The target is a phosphoglycerate mutase from the archaeal group Nitrososphaerota, or possibly one domain of it.

Target sequence: MLSIFVDGSGGPDSGFGFFVKETGESFYKKEPGITNNQAEYMAIIEALKKYHNLQDEIVIYSDSKNTVSQLNHEFAINNSQLRLLAMEAWGLVAKYKNLKITWIPREKNMAGKMLGS

The binder is a nanobody, starting from this sequence: QVQLQESGGGLVQPGGSLRLSCAASGFTSSRYIMSWVRQAPGEGREWVSYISSKEGNTYYADSVKGRFTIARDNVKNTLYLLMDSLKSDDTAVYYCARQEVTAETDSVQRVTDVWGQGTQVTVSS

Folding the sequences together gives this model.
């Protein structure tokens, strides 16, 4: 099982990344000119690209209720740029045999501490 | 050849202390991110701590913060994990690991490329 924590941040120092609980592996990329929501989607997409060949159970943790609920088909996606990102994410999700995308409170998101420290 | 060998595990009572060692051979450990990962019986692995390659900055999982200390002895090419205030939940095999950083124009990735064989820590009364 891999537990992958994602974090995305917009604004002047925008970027996105993820941290793997079981290995301490990580990824971070600066991406200027993106919003918080775009950054969160991009973080999830990068995690999905990295681990899609694994047979293990994969859980992706995000502290964005909107992003998680949109990707789980619970909320509508009215922003065209986010809809394109969601379509990319769903294409990657289809490659997984055992995947969950799950919301967590910000104080429990390991990525914020490990990528930001 | 590149190797990591852990030692110093054993049986200890709750509240006790233990020092784990990880001898590195075939490479200079101060040039890499070095980490500790543990695996409790019947569970998945859990990252514990790492020390950065350049400035020696240390980072800890919330479950061990304030109780464990990671350290590196560059003369002996050895990584340590000093464990204090041990609890039964700390019972696990502890692995030393080497992580390589891949940096491109605007991204950084950390991946584990060498694992040790592990040392057993048992916290039991």

The site on the target centres on a strand running from Gly24 to Lys30 and the loop before it, with Phe19 and the helical residues Lys113 and Met114 alongside. The nanobody's CDR3 loop pairs with that strand through backbone hydrogen bonds. In its framework, Trp47 rests against target Phe19 and Met114, and Asp62 forms a salt bridge with target Lys113.

All structures and outcomes here come from computation, not from measurements. Numbering is sequential along each chain, with no antibody scheme, and residues belong to the binder unless marked as the target's.

Q: Val111 in CDR3 only grazes target Glu25 and Lys50. Does Val111Thr make the association less stable?

A: No, it is predicted to become more stable, and this design becomes the running best. Threonine grazes the same residues. Its hydroxyl may suit those charged neighbours better than valine's methyl group.

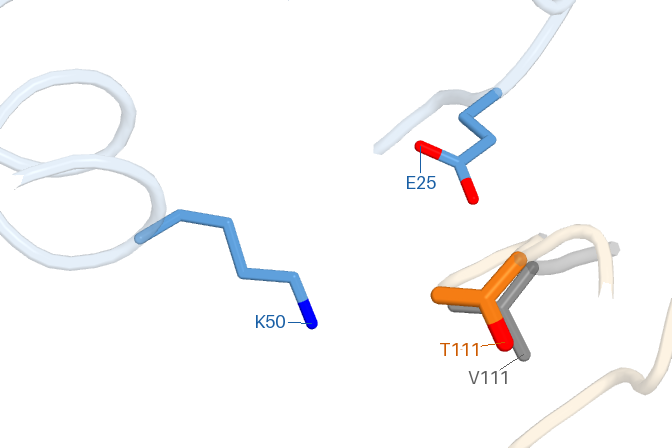
Val111Thr beside target Glu25 and Lys50, with the old side chain gray, the new one orange and target residues blue. In every panel, a dashed line is a polar contact in that particular model; the text follows the consensus of the predictions, so the two can differ.

Q: Ala103 in CDR3 has no lasting contact with the target. Briefly, what does Ala103Arg do to binding?

A: It improves predicted binding and is carried forward. Arginine finds no lasting partner either, so the contacts don't explain the gain.

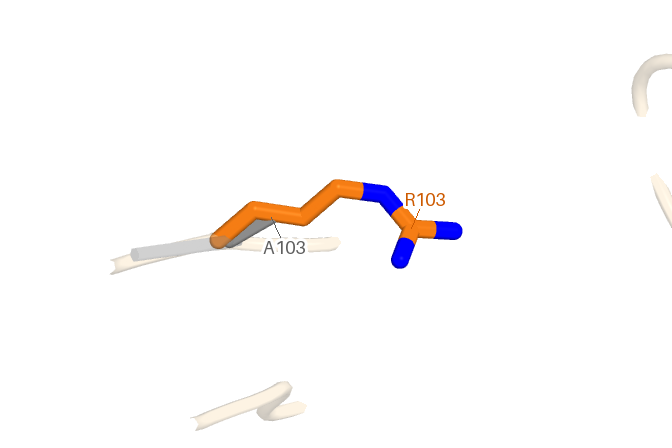
Ala103Arg, with no target residue near enough to draw.

Q: Tyr59 in CDR2 brushes target Met114. In CDR3, Ser107 lies against target Phe27 and Lys29, while Arg110 hydrogen-bonds to target Gly24 and Ser26. Are Tyr59Trp, Ser107Thr and Arg110Lys together predicted to strengthen or weaken binding?

A: Neither; predicted binding is about the same, and the running best stands. Trp59 packs against target Met114 and Ser117, and Thr107 against target Phe27 alone. Lys110 keeps the backbone pairing but trades arginine's side-chain bonds for one to target Ser117. Thr112 takes over Gln99's bond to target Thr23. Gains and losses may cancel.

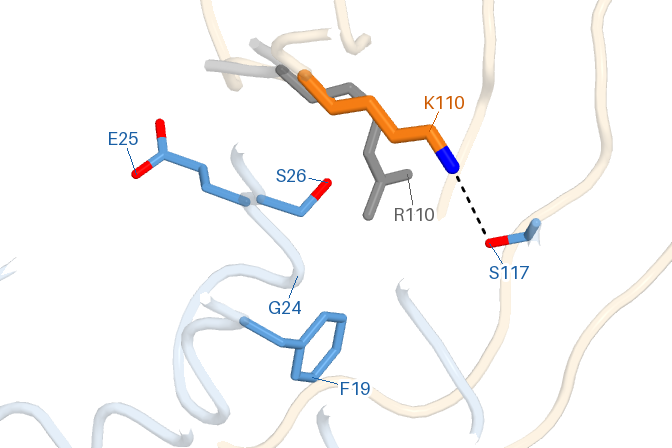
Arg110Lys with target Phe19, Gly24, Glu25, Ser26 and Ser117.

Q: Val108 in CDR3 pairs backbone to backbone with target Tyr28. Does Val108Ile destabilize the complex?

A: No, computed stability is about the same, so valine stays. The pairing survives, though Thr112 stops packing against target Glu25. Isoleucine, another beta-branched residue, probably suits the strand equally well.

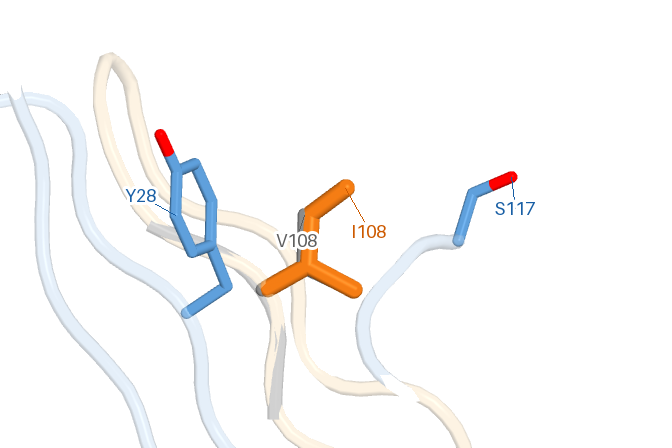
Val108Ile near target Tyr28 and Ser117.

Q: Thr112 in CDR3 leans on target Glu25 and hydrogen-bonds to it through its own backbone. In short, how does Thr112Leu affect binding?

A: It badly impairs predicted binding and is dropped. Leucine keeps the hydrogen bond and packs against target Thr23, but Gln99 loses its bonds to the backbone of target Thr23 and Gly24, and Arg110 loses its bond to the latter. The larger side chain may crowd this polar network.

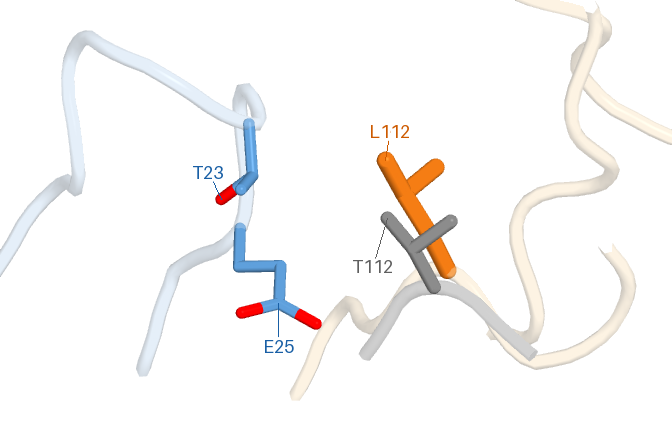
Thr112Leu beside target Thr23 and Glu25.

Q: Val108 holds target Tyr28 through the backbone. Is Val108Tyr expected to strengthen or weaken binding?

A: It is expected to weaken it, and valine remains. Tyrosine keeps the pairing and adds packing against target Tyr28, while Arg110 loses its side-chain bond to target Ser26. Since isoleucine is tolerated, this position may prefer a compact, beta-branched shape to a ring.

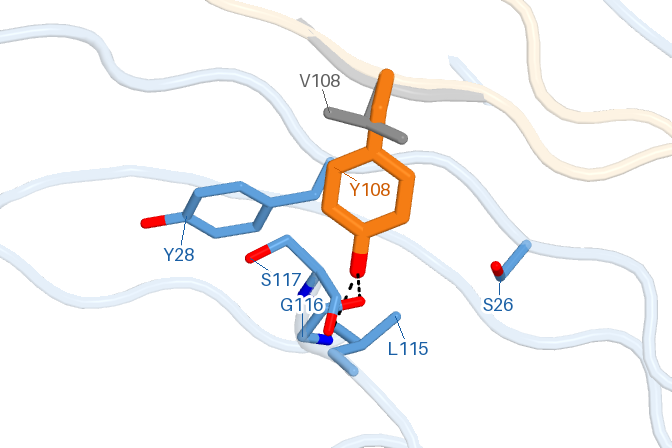
Val108Tyr with target Ser26, Tyr28 and Leu115 to Ser117.

Q: Asp106 in CDR3 pairs with the backbone of target Lys30, Ser107 meets target Phe27 and Lys29, and Arg110 bonds to target Gly24 and Ser26. Do Asp106Tyr, Ser107Glu and Arg110Asn make the association less stable?

A: Yes, it is modelled as less stable, and none is kept. The strand pairing persists and Tyr106 packs against target Lys30, but Asn110 lacks arginine's side-chain bonds. The nanobody shifts: Trp47 and Tyr50 settle against target Thr23, Trp47 leaves target Phe19 and Lys21, and Arg45 leaves target Glu22. The disturbed framework contacts may explain the loss, though no single replacement can be blamed.

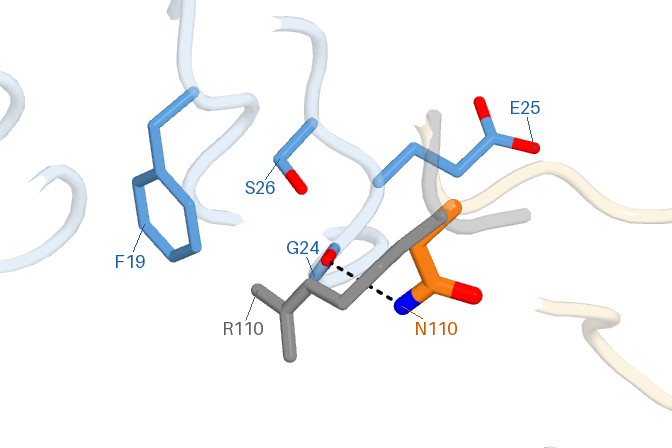
Arg110Asn with target Phe19 and Gly24 to Ser26.

Q: Gln99 in CDR3 bonds to the backbone of target Thr23 and Gly24, Val108 pairs with target Tyr28, and Thr112 holds target Glu25. Briefly, what do Gln99Thr, Val108Leu and Thr112His do to binding?

A: They sharply impair predicted binding and are discarded. Leu108 keeps its pairing, and His112 adds packing and a hydrogen bond with target Thr23. However, Thr99 has no steady partner, and Arg110 releases target Gly24. Threonine is probably too short to do glutamine's job, although the other replacements may contribute.

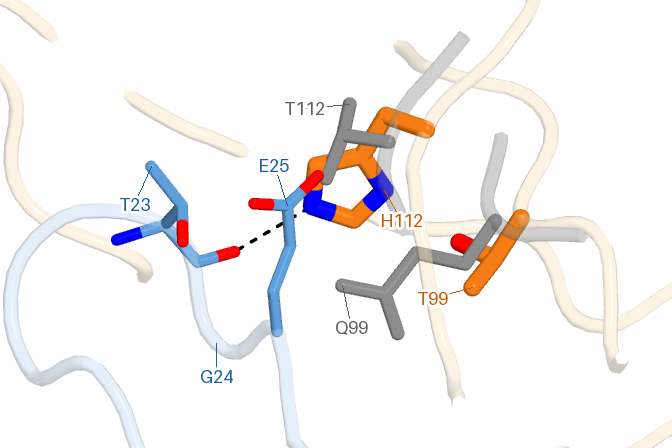
Thr112His and Gln99Thr beside target Thr23, Gly24 and Glu25.

Q: Gln99 bonds to target Thr23 and Gly24, Asp106 pairs with target Lys30, and Thr111 skims target Glu25 and Lys50. Are Gln99Leu, Asp106Tyr and Thr111Glu predicted to strengthen or weaken binding?

A: They are predicted to weaken it greatly, so the running best stands. The modelled complex is too uncertain for its contacts to be read. Leucine's side chain cannot hydrogen-bond, and Glu111 might repel target Glu25, but either explanation is conjecture.

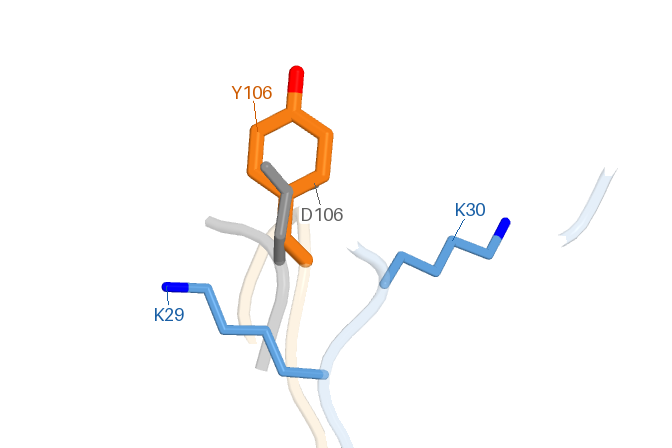
Asp106Tyr near target Lys29 and Lys30.

Q: Tyr50 in CDR2 rests on target Met114, Asp106 pairs with target Lys30, and Thr111 skims target Glu25 and Lys50. Do Tyr50Leu, Asp106Tyr and Thr111Ile destabilize the complex?

A: Yes, predicted stability falls, and the design is set aside. Leu50 hardly reaches target Met114, Tyr106 keeps its pairing, and Ile111 grazes target Glu25. Gln99's bond to target Thr23 and Thr112's packing against target Glu25 disappear. A hydrophobic residue at 111 may be part of the cost, as valine also trails threonine there.

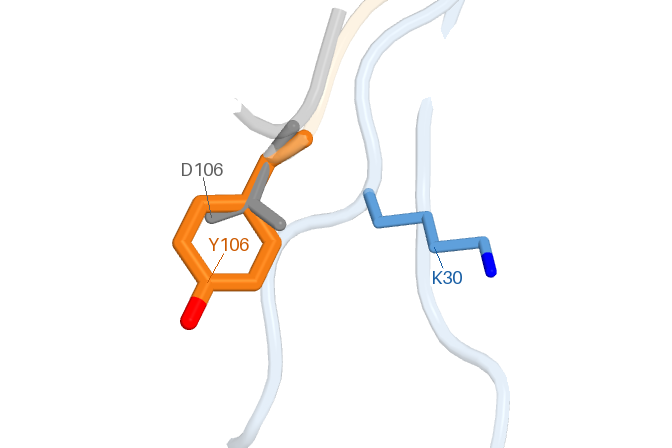
Asp106Tyr beside target Lys30.

Q: Ser107 sits against target Phe27 and Lys29. In short, how does Ser107Phe affect binding?

A: It impairs computed binding, so serine stays. Phenylalanine meets the same residues, while Thr112 loses its packing against target Glu25. That also happens harmlessly with Val108Ile, so the ring's bulk seems a likelier cause.

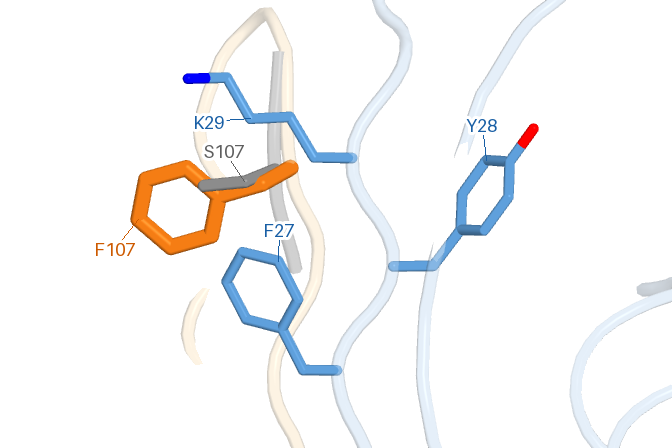
Ser107Phe with target Phe27, Tyr28 and Lys29.

Q: Tyr59 lightly touches target Met114. Is Tyr59Phe expected to strengthen or weaken binding?

A: Neither; predicted binding hardly moves, and tyrosine is retained. Phenylalanine makes no persistent contact, suggesting that the hydroxyl and the light touch contribute little here.

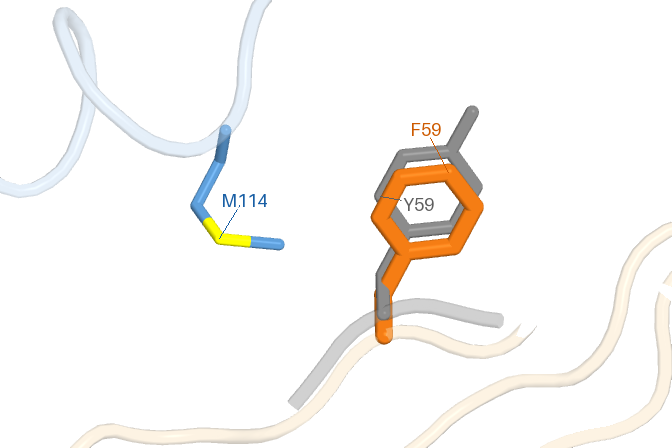
Tyr59Phe near target Met114.

Q: Ser107 contacts target Phe27 and Lys29. Does Ser107Thr alone make the association less stable?

A: No, modelled stability is about the same, and the running best is unchanged. Threonine packs only against target Phe27, but seems small enough to fit.

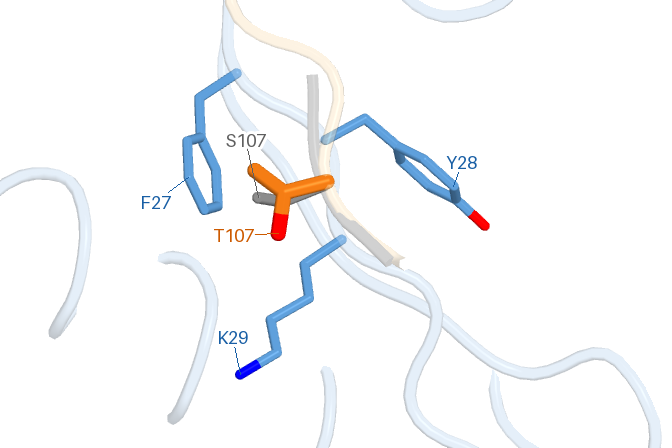
Ser107Thr with target Phe27, Tyr28 and Lys29.

Q: Gln99 reaches the backbone of target Thr23 and Gly24. Briefly, what does Gln99Arg do to binding?

A: It severely impairs predicted binding and is rejected. The nanobody can no longer be placed reliably on the target. This lone replacement suggests that hydrogen-bonding ability is not enough: arginine's length or charge may not fit where glutamine's neutral amide does.

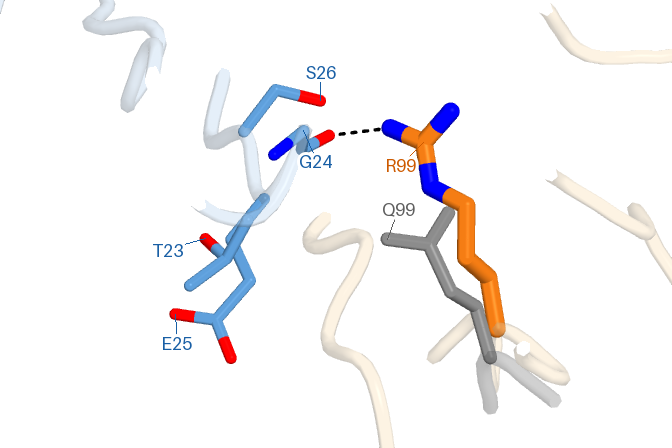
Gln99Arg with target Thr23 to Ser26.

Q: Ser29 in CDR1 has no regular target contact, Tyr50 rests on target Met114, and Arg110 bonds to target Gly24 and Ser26. Are Ser29Phe, Tyr50Gln and Arg110Lys predicted to strengthen or weaken binding?

A: They are predicted to strengthen it, and all join the running best. Neither Phe29 nor Gln50 steadily touches the target, and Lys110 keeps only the backbone pairing with target Ser26. The bond to target Thr23 passes from Gln99 to Thr112. These contacts don't account for the gain, and no replacement can take sole credit.

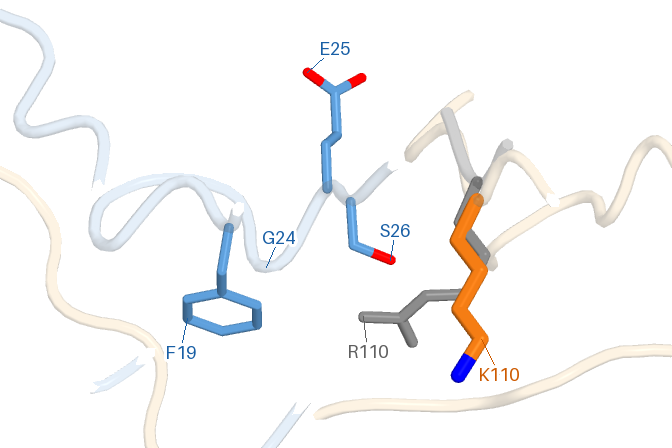
Arg110Lys with target Phe19 and Gly24 to Ser26.

The best design overall carries Ser29Phe, Tyr50Gln, Ala103Arg, Arg110Lys and Val111Thr. It is predicted to bind far better than the start, with a confidently modelled interface.

Final sequence: QVQLQESGGGLVQPGGSLRLSCAASGFTFSRYIMSWVRQAPGEGREWVSQISSKEGNTYYADSVKGRFTIARDNVKNTLYLLMDSLKSDDTAVYYCARQEVTRETDSVQKTTDVWGQGTQVTVSS

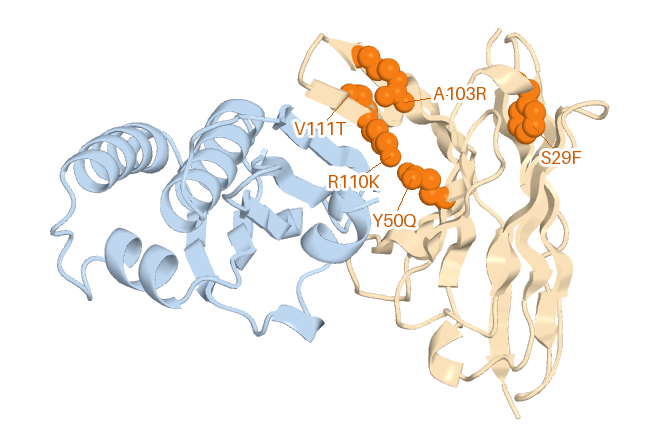
The final complex, with the target pale blue, the binder pale orange and the changed side chains as orange spheres.

The predictions favor a binder whose CDR3 residues 106, 108 and 110 pair with the backbone of target Lys30, Tyr28 and Ser26. Beside them, aromatic Trp47 covers target Phe19 and Met114, and acidic Asp62 meets target Lys113, though neither is tested by replacement.

They also favor glutamine at 99, bonded to target Gly24, and small, polar threonines at 111 and 112. Position 107 suits serine or threonine, 108 suits valine or isoleucine, and 110 accommodates arginine or lysine. Arginine at 103 helps without an evident contact. The things to avoid are replacing Gln99, enlarging Thr112 and putting aromatic rings at 107 or 108. Tyrosine at 106 is also suspect, although it appears only alongside other replacements.